# A minibinder against pyruvate oxidoreductase subunit gamma

Our target was bacterial pyruvate oxidoreductase subunit gamma: MTEKKKYIEIVWFGRGGQGAITASQIIAEAAYKEGYEGVTTAPSFGAERRGAPVAAFLRLSHVPIRIFSQIADPDIIVVLDPTLLPILQLGKKYKSDALVIVNSTKCPSEIDLDMFRKVGVADITSIALANSLTLAGTAILNTPILGAFVKSTGLVSLPVVEEAIRSKFTGSKGELNVTAARQTYEATMVYEG

We started from this 63-residue minibinder: GIIKEYDDLTEFQLYLAIEIVLMFVDELDIEIVGRDDNRIIIEFKLDNEDSQEVEKYLDDILQ

A model of the two together, with the target as the first chain:
Amino acid sequence: MTEKKKYIEIVWFGRGGQGAITASQIIAEAAYKEGYEGVTTAPSFGAERRGAPVAAFLRLSHVPIRIFSQIADPDIIVVLDPTLLPILQLGKKYKSDALVIVNSTKCPSEIDLDMFRKVGVADITSIALANSLTLAGTAILNTPILGAFVKSTGLVSLPVVEEAIRSKFTGSKGELNVTAARQTYEATMVYEG
Amino acid sequence: GIIKEYDDLTEFQLYLAIEIVLMFVDELDIEIVGRDDNRIIIEFKLDNEDSQEVEKYLDDILQ
């Protein structure tokens, strides 16, 4: 009989302003609404300064969480910007049984992710742009990425994520963000080896 | 730097502001310089070249 892992550990990577930190916070709220008893999220401002990705940590559990350290062995890795892949070197750093979710137009073998047992891929940049989710000419990805997260992980339901989005973005902005998350959910391709 | 005062700023809105600043700098440098029950005063420590543009985007997103 296999013992259940206490925590599900998730790391989000992006460039500044892309939404890694706020995406993690929206999923944290959705997870709380789904009934997870332990939910923690925090940004990670790493020691590597120049060119370093912005990161966020998220832990989910059906028990209270008492650890607050950085996540060394994530179960799920979310990459908002595929240009970070050469820097992150996920295949060398992380275990192949992790789930990778990436903003890309390419399949896993084209971006050197085919060593991972499960990979979710969506072109969330195009979806963000189509829904006018931009700031300073940069696509804001914190909500479209959530559709890929739901499709790939099943850890939270789409309606609950939509509710969390509406709690953070009101009115017409909320509806645009919900639409982008739904479109990404539908567009996400999940590859299992 | 930019000093901004916000009423009823949520934790999510604070992190959204942080993400805006990170679009323009590699290292986050902010300071809470005042706080009351529902009011917060934040200094965003930026080079003068970026501060007007950053302030515009903060205002567009948060207020």

Every structure, and every verdict on whether binding rose, fell or held, was computed rather than measured.

## Step 1: E11Q, F12Y, E19Q

Our first template, the starting design, received three substitutions in helix 1. Binder E11 had grazed target Q25, and F12 had rested against target T22, Q25, I26, K168 and F169. Binder E19 had hydrogen-bonded to target T22 and the backbone of G17, G19, A20 and I21.

Following these substitutions, the target was predicted to be bound far worse than by the template, which we kept. No reliable pose emerged. Backbone amides make a good home for a carboxylate, so neutralizing E19 may have contributed.

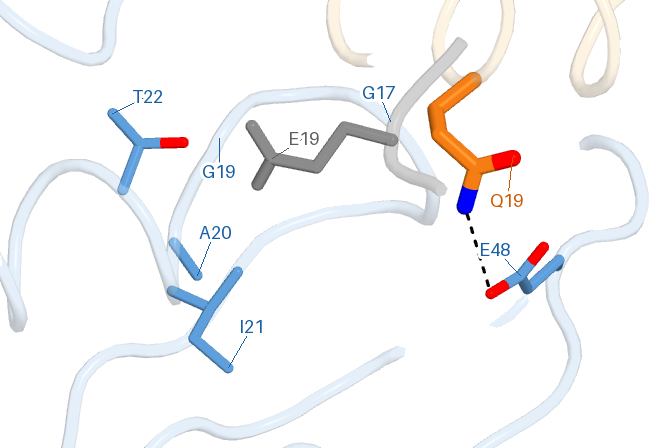
E19Q, with the old side chain in gray, the new one in orange, and target G17, G19, A20, I21, T22 and E48 in blue. The close-ups each come from a single predicted structure, whose polar contacts are dashed; the description keeps to bonds found in a majority of the models.

## Step 2: L22N, M23T, L28M

Further along helix 1, binder L22 had touched target G16 and V54, and M23 had touched target G17, L135 and A136. In the following loop, binder L28 had met target F45.

In this variant, the modelled bond with the target was weaker than in the template, which stayed. Its placement was uncertain, though trading two nonpolar side chains for polar ones plausibly cost some packing.

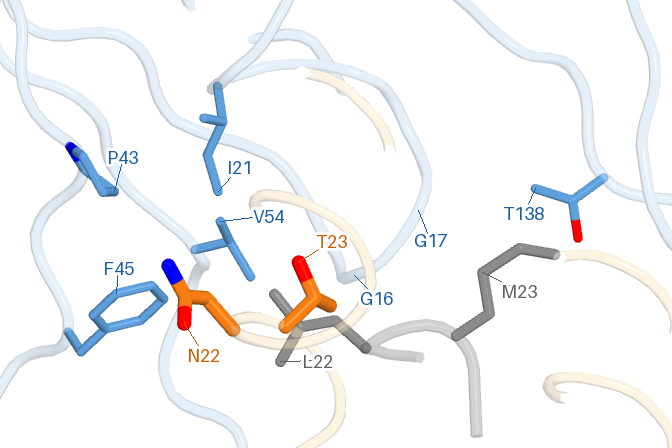
M23T and L22N, overlaid on the earlier pose, with target G16, G17, F45 and V54.

## Step 3: E19H, I20V, M23L

These three also lay in helix 1. Binder E19 had supplied the hydrogen bonds, while I20 and M23 had both leaned on target L135.

If tested, this variant was expected to come out far behind the template, so it was dropped. It had no dependable pose. Histidine would be a poor mimic of glutamate against that backbone, but its share of the loss was unknown.

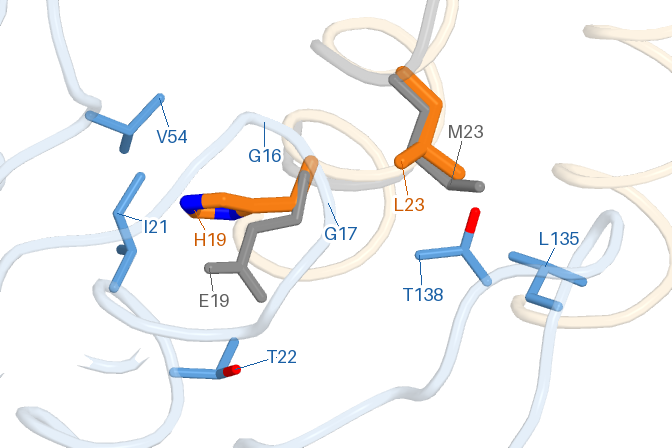
E19H and M23L, overlaid on the earlier pose, with target G17, I21, T22 and L135.

## Step 4: E11Y, E27D, Y57N

Binder E11 and loop residue E27 had only brushed target Q25 and R49, respectively. Over in helix 2, binder Y57 had covered target L135 and A136.

Following these substitutions, predicted binding was worse, and the template stood. There was no trustworthy pose to inspect, but small, polar asparagine seemed an unlikely replacement for a ring on a nonpolar patch.

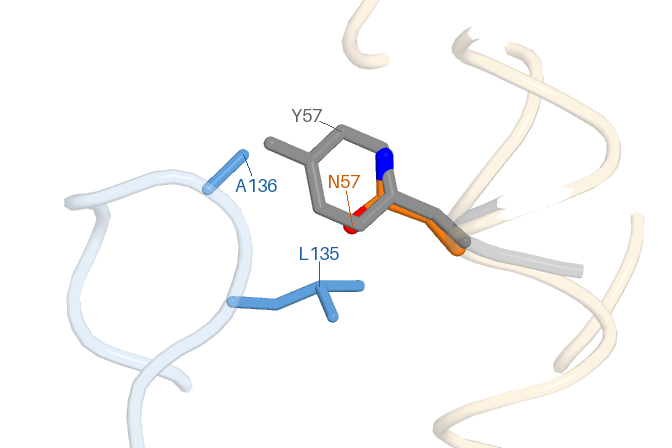
Y57N with target L135 and A136.

## Step 5: E19L, E27D

Here the binder's hydrogen-bonding E19 became leucine, and its E27, at the edge of target R49, was shortened.

In this variant, the computed bond with the target was weaker than in the template, which we retained. No pose was convincing. Leucine's side chain cannot form hydrogen bonds, which offered one possible explanation.

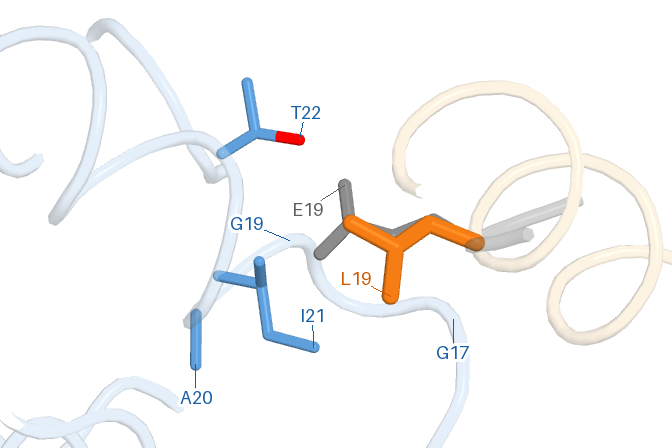
E19L with target G17, G19, A20, I21 and T22.

## Step 6: I18M, E19F, L22A

In helix 1, binder I18 had lightly touched target I21 and F45. It changed together with the hydrogen-bonding E19 and with L22, which had lain against target G16 and V54.

Put to the test, this variant was expected to trail far behind the template, and it was set aside. It could not be placed reliably. Lost hydrogen bonds and alanine's smaller surface might both have mattered.

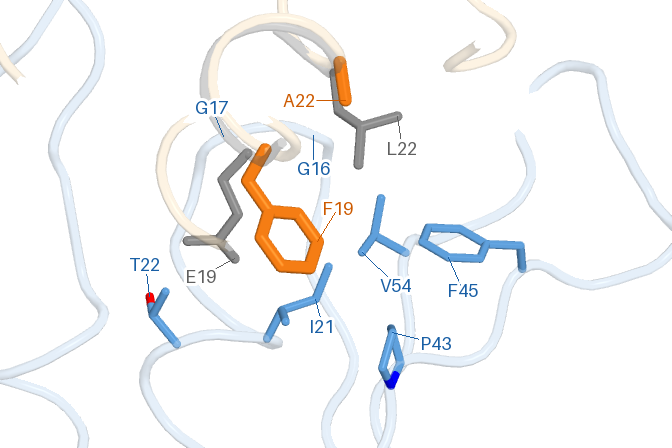
E19F and L22A, overlaid on the earlier pose, with target G16, G17, I21, T22 and V54.

## Step 7: E11D, I18F, M23T

Binder E11 and I18 had made only glancing contacts, the first with target Q25 and the second with target I21 and F45. Binder M23 had rested on target G17, L135 and A136.

Following these substitutions, the target was predicted to be bound far better, and the variant became the template. Binder F18 lay against target E48, T23 hydrogen-bonded to the backbone of target G17, and D11 still grazed target Q25.

The pose also shifted. Binder L16, E19 and F24 gained packing with target F169, G17 and L135, respectively, while binder Y15, E19 and L22 lost it with target Q25, I21 and V54. The larger ring may have filled space that isoleucine could not reach, though this step alone could not assign credit.

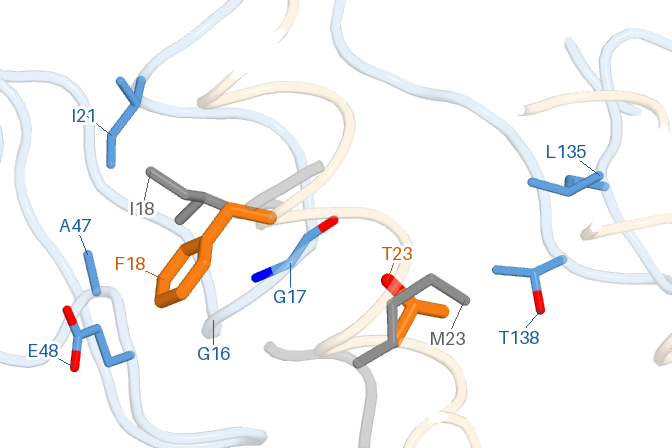
M23T and I18F with target G17, I21, E48 and L135.

## Step 8: Y15F, E19D

In helix 1 of the new template, Y15 had touched target I21 and P43. Binder E19 had nestled against target G17, G19 and T22, hydrogen-bonding to T22 and the backbone of I21 and T22.

In this variant, the modelled bond was about as strong as in the template, which stayed. Binder F15 kept both contacts, suggesting that the ring mattered more than the hydroxyl. Binder D19 touched only target G17, without the hydrogen bonds, and binder L16 lost target T22. The contacts did not explain why binding held, although the negative charge was preserved.

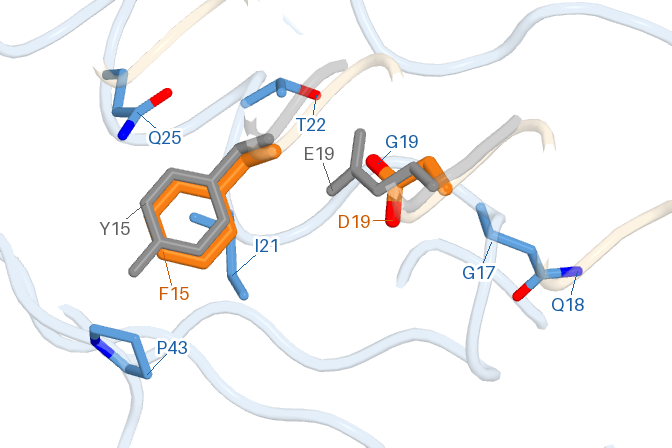
E19D and Y15F with target G17, I21, T22 and P43.

## Step 9: L16M, L22M, F24Y

Along helix 1, binder L16 had met target T22 and F169, L22 had met target G16, and F24 had covered target L135, A136 and T138.

If tested, this variant was expected to finish behind the template, so we carried nothing forward. Binder M16 kept its partners, and M22 moved to target E48 and R49. Binder Y24 gained a hydrogen bond to the backbone of target L135 but lost T138. Perhaps that bond could not pay for burying a hydroxyl and ordering two flexible methionines.

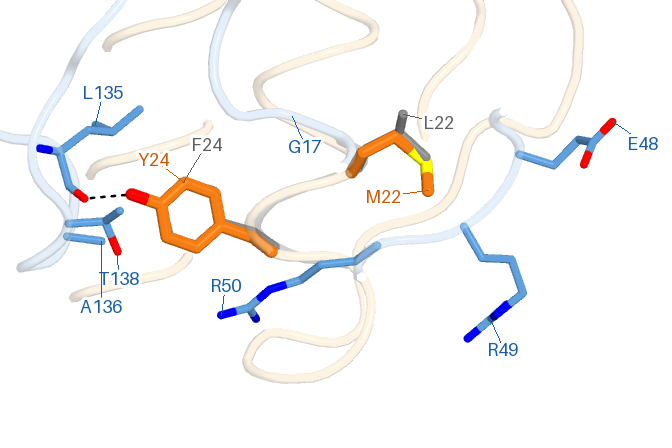
F24Y and L22M with target E48, R49, L135, A136 and T138.

## Step 10: E19D, E53Q

The binder's hydrogen-bonding E19 was shortened again, now alongside a substitution in helix 2. There, binder E53 had touched target L135 and A136 and hydrogen-bonded to the latter's backbone.

Following this pair, predicted binding was far worse than for the template, which remained. No credible pose was found. Since E19D had been tolerated beside Y15F, suspicion fell on E53Q, or on weakening two polar anchors at once.

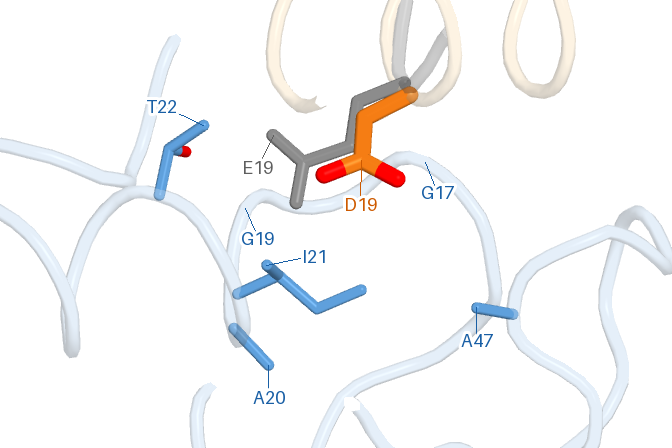
E19D, overlaid on the earlier pose, with target G17, G19, A20, I21 and T22.

## Step 11: L22K, V25E, Y57F

Binder L22 had touched target G16, loop residue V25 had skimmed target R50, and binder Y57 had lain against target L135 and K173.

In this variant, the computed bond was far weaker than in the template, which we kept. The binder sat differently: K22 met target R66, E25 had no lasting partner, and F57 moved to target I21, T41, A42, P43 and F45. Two charges at formerly nonpolar positions may have disfavored the earlier arrangement.

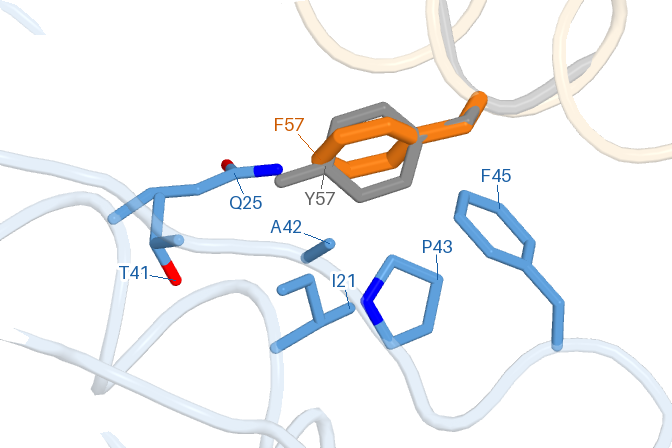
Y57F, with the old binder overlaid on the variant's pose, beside target I21, T41, A42, P43 and F45.

## Step 12: D11E, T23M

These substitutions restored two starting residues. Binder D11 had grazed target Q25, and T23 had hydrogen-bonded to the backbone of target G17.

If tested, this variant was expected to come out ahead, and it became the template. Binder E11 remained marginal, while M23 gave up the hydrogen bond and lay against target G17 and T138. Methionine's longer nonpolar reach was the likelier cause. Only I18F now separated the template from the start, which tied the gain over the start to that phenylalanine.

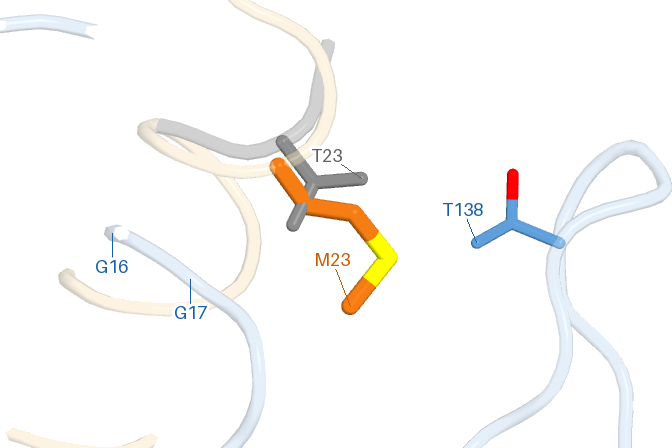
T23M with target G16, G17 and T138.

## Step 13: F12L, E27D

Binder F12 had sat among target T22, Q25, I26, K168 and F169, whereas binder E27 had no persistent contact.

Following these substitutions, the target was predicted to be bound far worse, and the template stood. Binder L12 no longer reached target T22 or F169, and D27 stayed unengaged. Binder Y15 lost target F45, I61 lost target K173, and E19's contacts shifted from target G17 toward A20 and I21. Leucine probably filled the site less well than the broad aromatic ring.

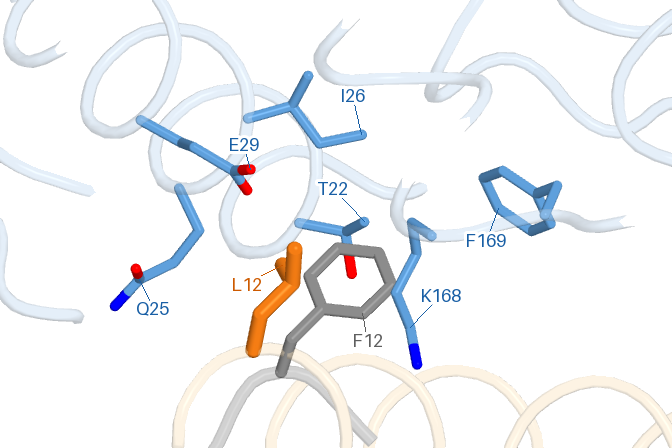
F12L with target T22, Q25, I26, K168 and F169.

## Step 14: V25E, D37E

Both substitutions fell in binder loops, where neither old residue had touched the target consistently.

In this variant, the modelled bond was far weaker than in the template, which stayed. With no reliable pose, contacts offered no explanation. One possibility was that V25 helped to support the binder's own fold.

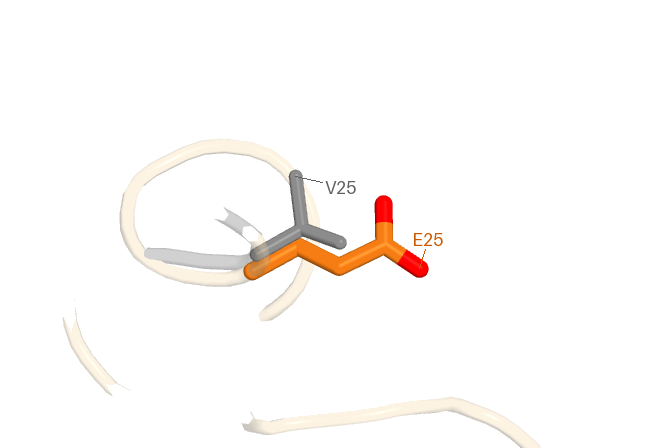
V25E, overlaid on the earlier pose, with no target residue near enough to draw.

## Step 15: V25E, Q52K, E55L

V25E came next with two substitutions in helix 2. None of the three old binder residues had a steady partner on the target.

In a test, this variant was expected to fall far behind the template, and it was discarded. Its pose was unresolved. Every variant carrying V25E had now fared far worse, which implicated that substitution without isolating it.

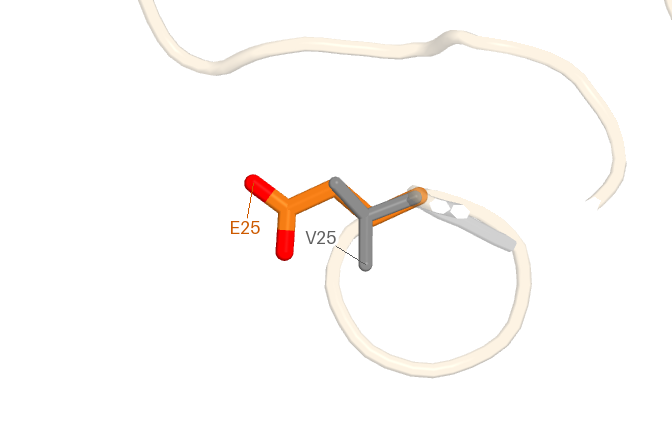
V25E, placed on the earlier pose, with no target residue within drawing range.

## Step 16: E19H, I20F, F24V

Back in helix 1, binder E19 had hydrogen-bonded to target I21 and T22. Binder I20 and F24 had shared target L135, with F24 also reaching target A136 and T138.

Following these substitutions, predicted binding was far worse, so the template remained. The binder adopted another pose, with H19 brushing target T40 and F68, F20 on target A42 and F45, and V24 disengaged. Disturbing the polar anchor and the nonpolar patch together probably undid the original fit.

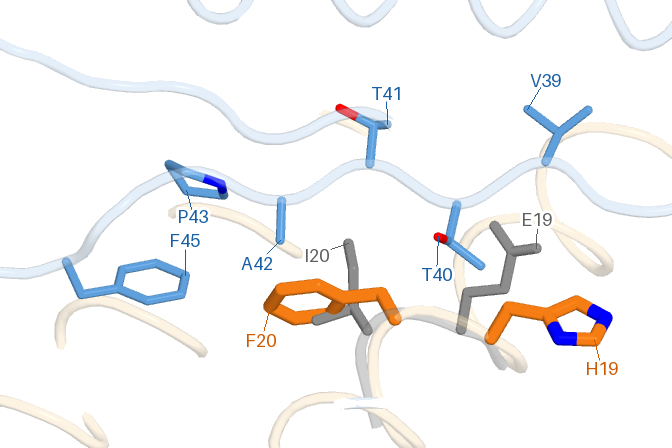
E19H and I20F, with the old binder overlaid on the variant's pose, beside target T40, A42 and F45.

## Step 17: F12Y, Y57F, I61M

Binder F12 had occupied its site beside target F169. In helix 2, binder Y57 had touched target L135 and K173, and I61 had also met that lysine.

In this variant, the computed bond was weaker than in the template, which we retained. Binder Y12 and L16 lost target F169, while binder M61 picked it up and E19 gained packing with target I21. Neither binder F57 nor M61 reached target K173. The added hydroxyl may have suited position 12 poorly, though losing the lysine contacts could also have counted.

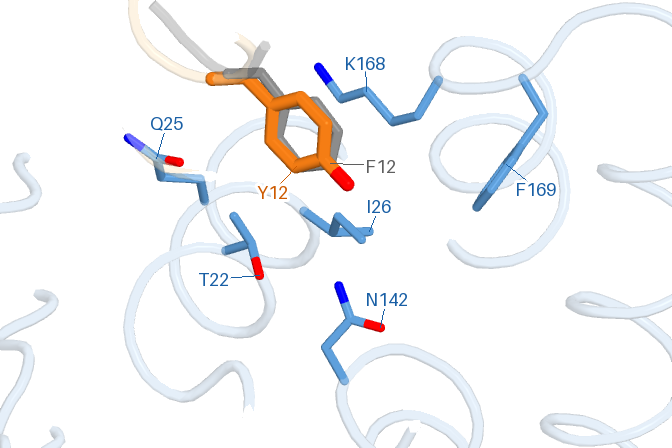
F12Y with target T22, Q25, I26, K168 and F169.

## The final design and what the target favored

The best design came from step 12. It carried only I18F and was predicted to bind far better than the start, with a confidently modelled interface.

Its sequence was: GIIKEYDDLTEFQLYLAFEIVLMFVDELDIEIVGRDDNRIIIEFKLDNEDSQEVEKYLDDILQ

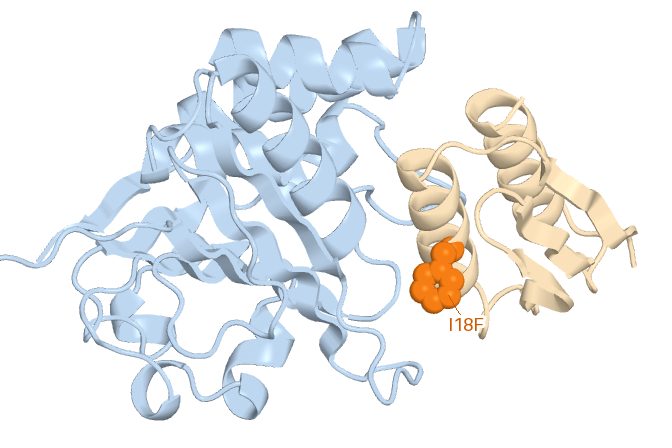
The whole final complex, with the target in pale blue, the binder in pale orange and the I18F side chain as orange spheres.

The predictions favored aromatic residues along binder helix 1. The clearest case was F18, which ended up against target F45. Position 12 appeared to prefer phenylalanine, beside target I26 and F169, while position 15 accepted tyrosine or phenylalanine. They also favored an acid at binder position 19, where glutamate hydrogen-bonded to target I21 and T22.

Around these, the favored design kept nonpolar L16, I20, L22, M23 and F24 against target F169, G16, G17 and the loop from L135 to T138. From helix 2, binder D50, E53, V54 and Y57 met that same loop, with E53 adding a hydrogen bond. Binder D26 and D60 formed salt bridges with target R50 and K173, respectively, although neither was varied.

The warnings all came from combined substitutions, so they were less certain. The predictions argued against removing the charge at binder position 19, shrinking or hydroxylating F12, making L22 polar, placing glutamate at position 25, and altering E19 and E53 together.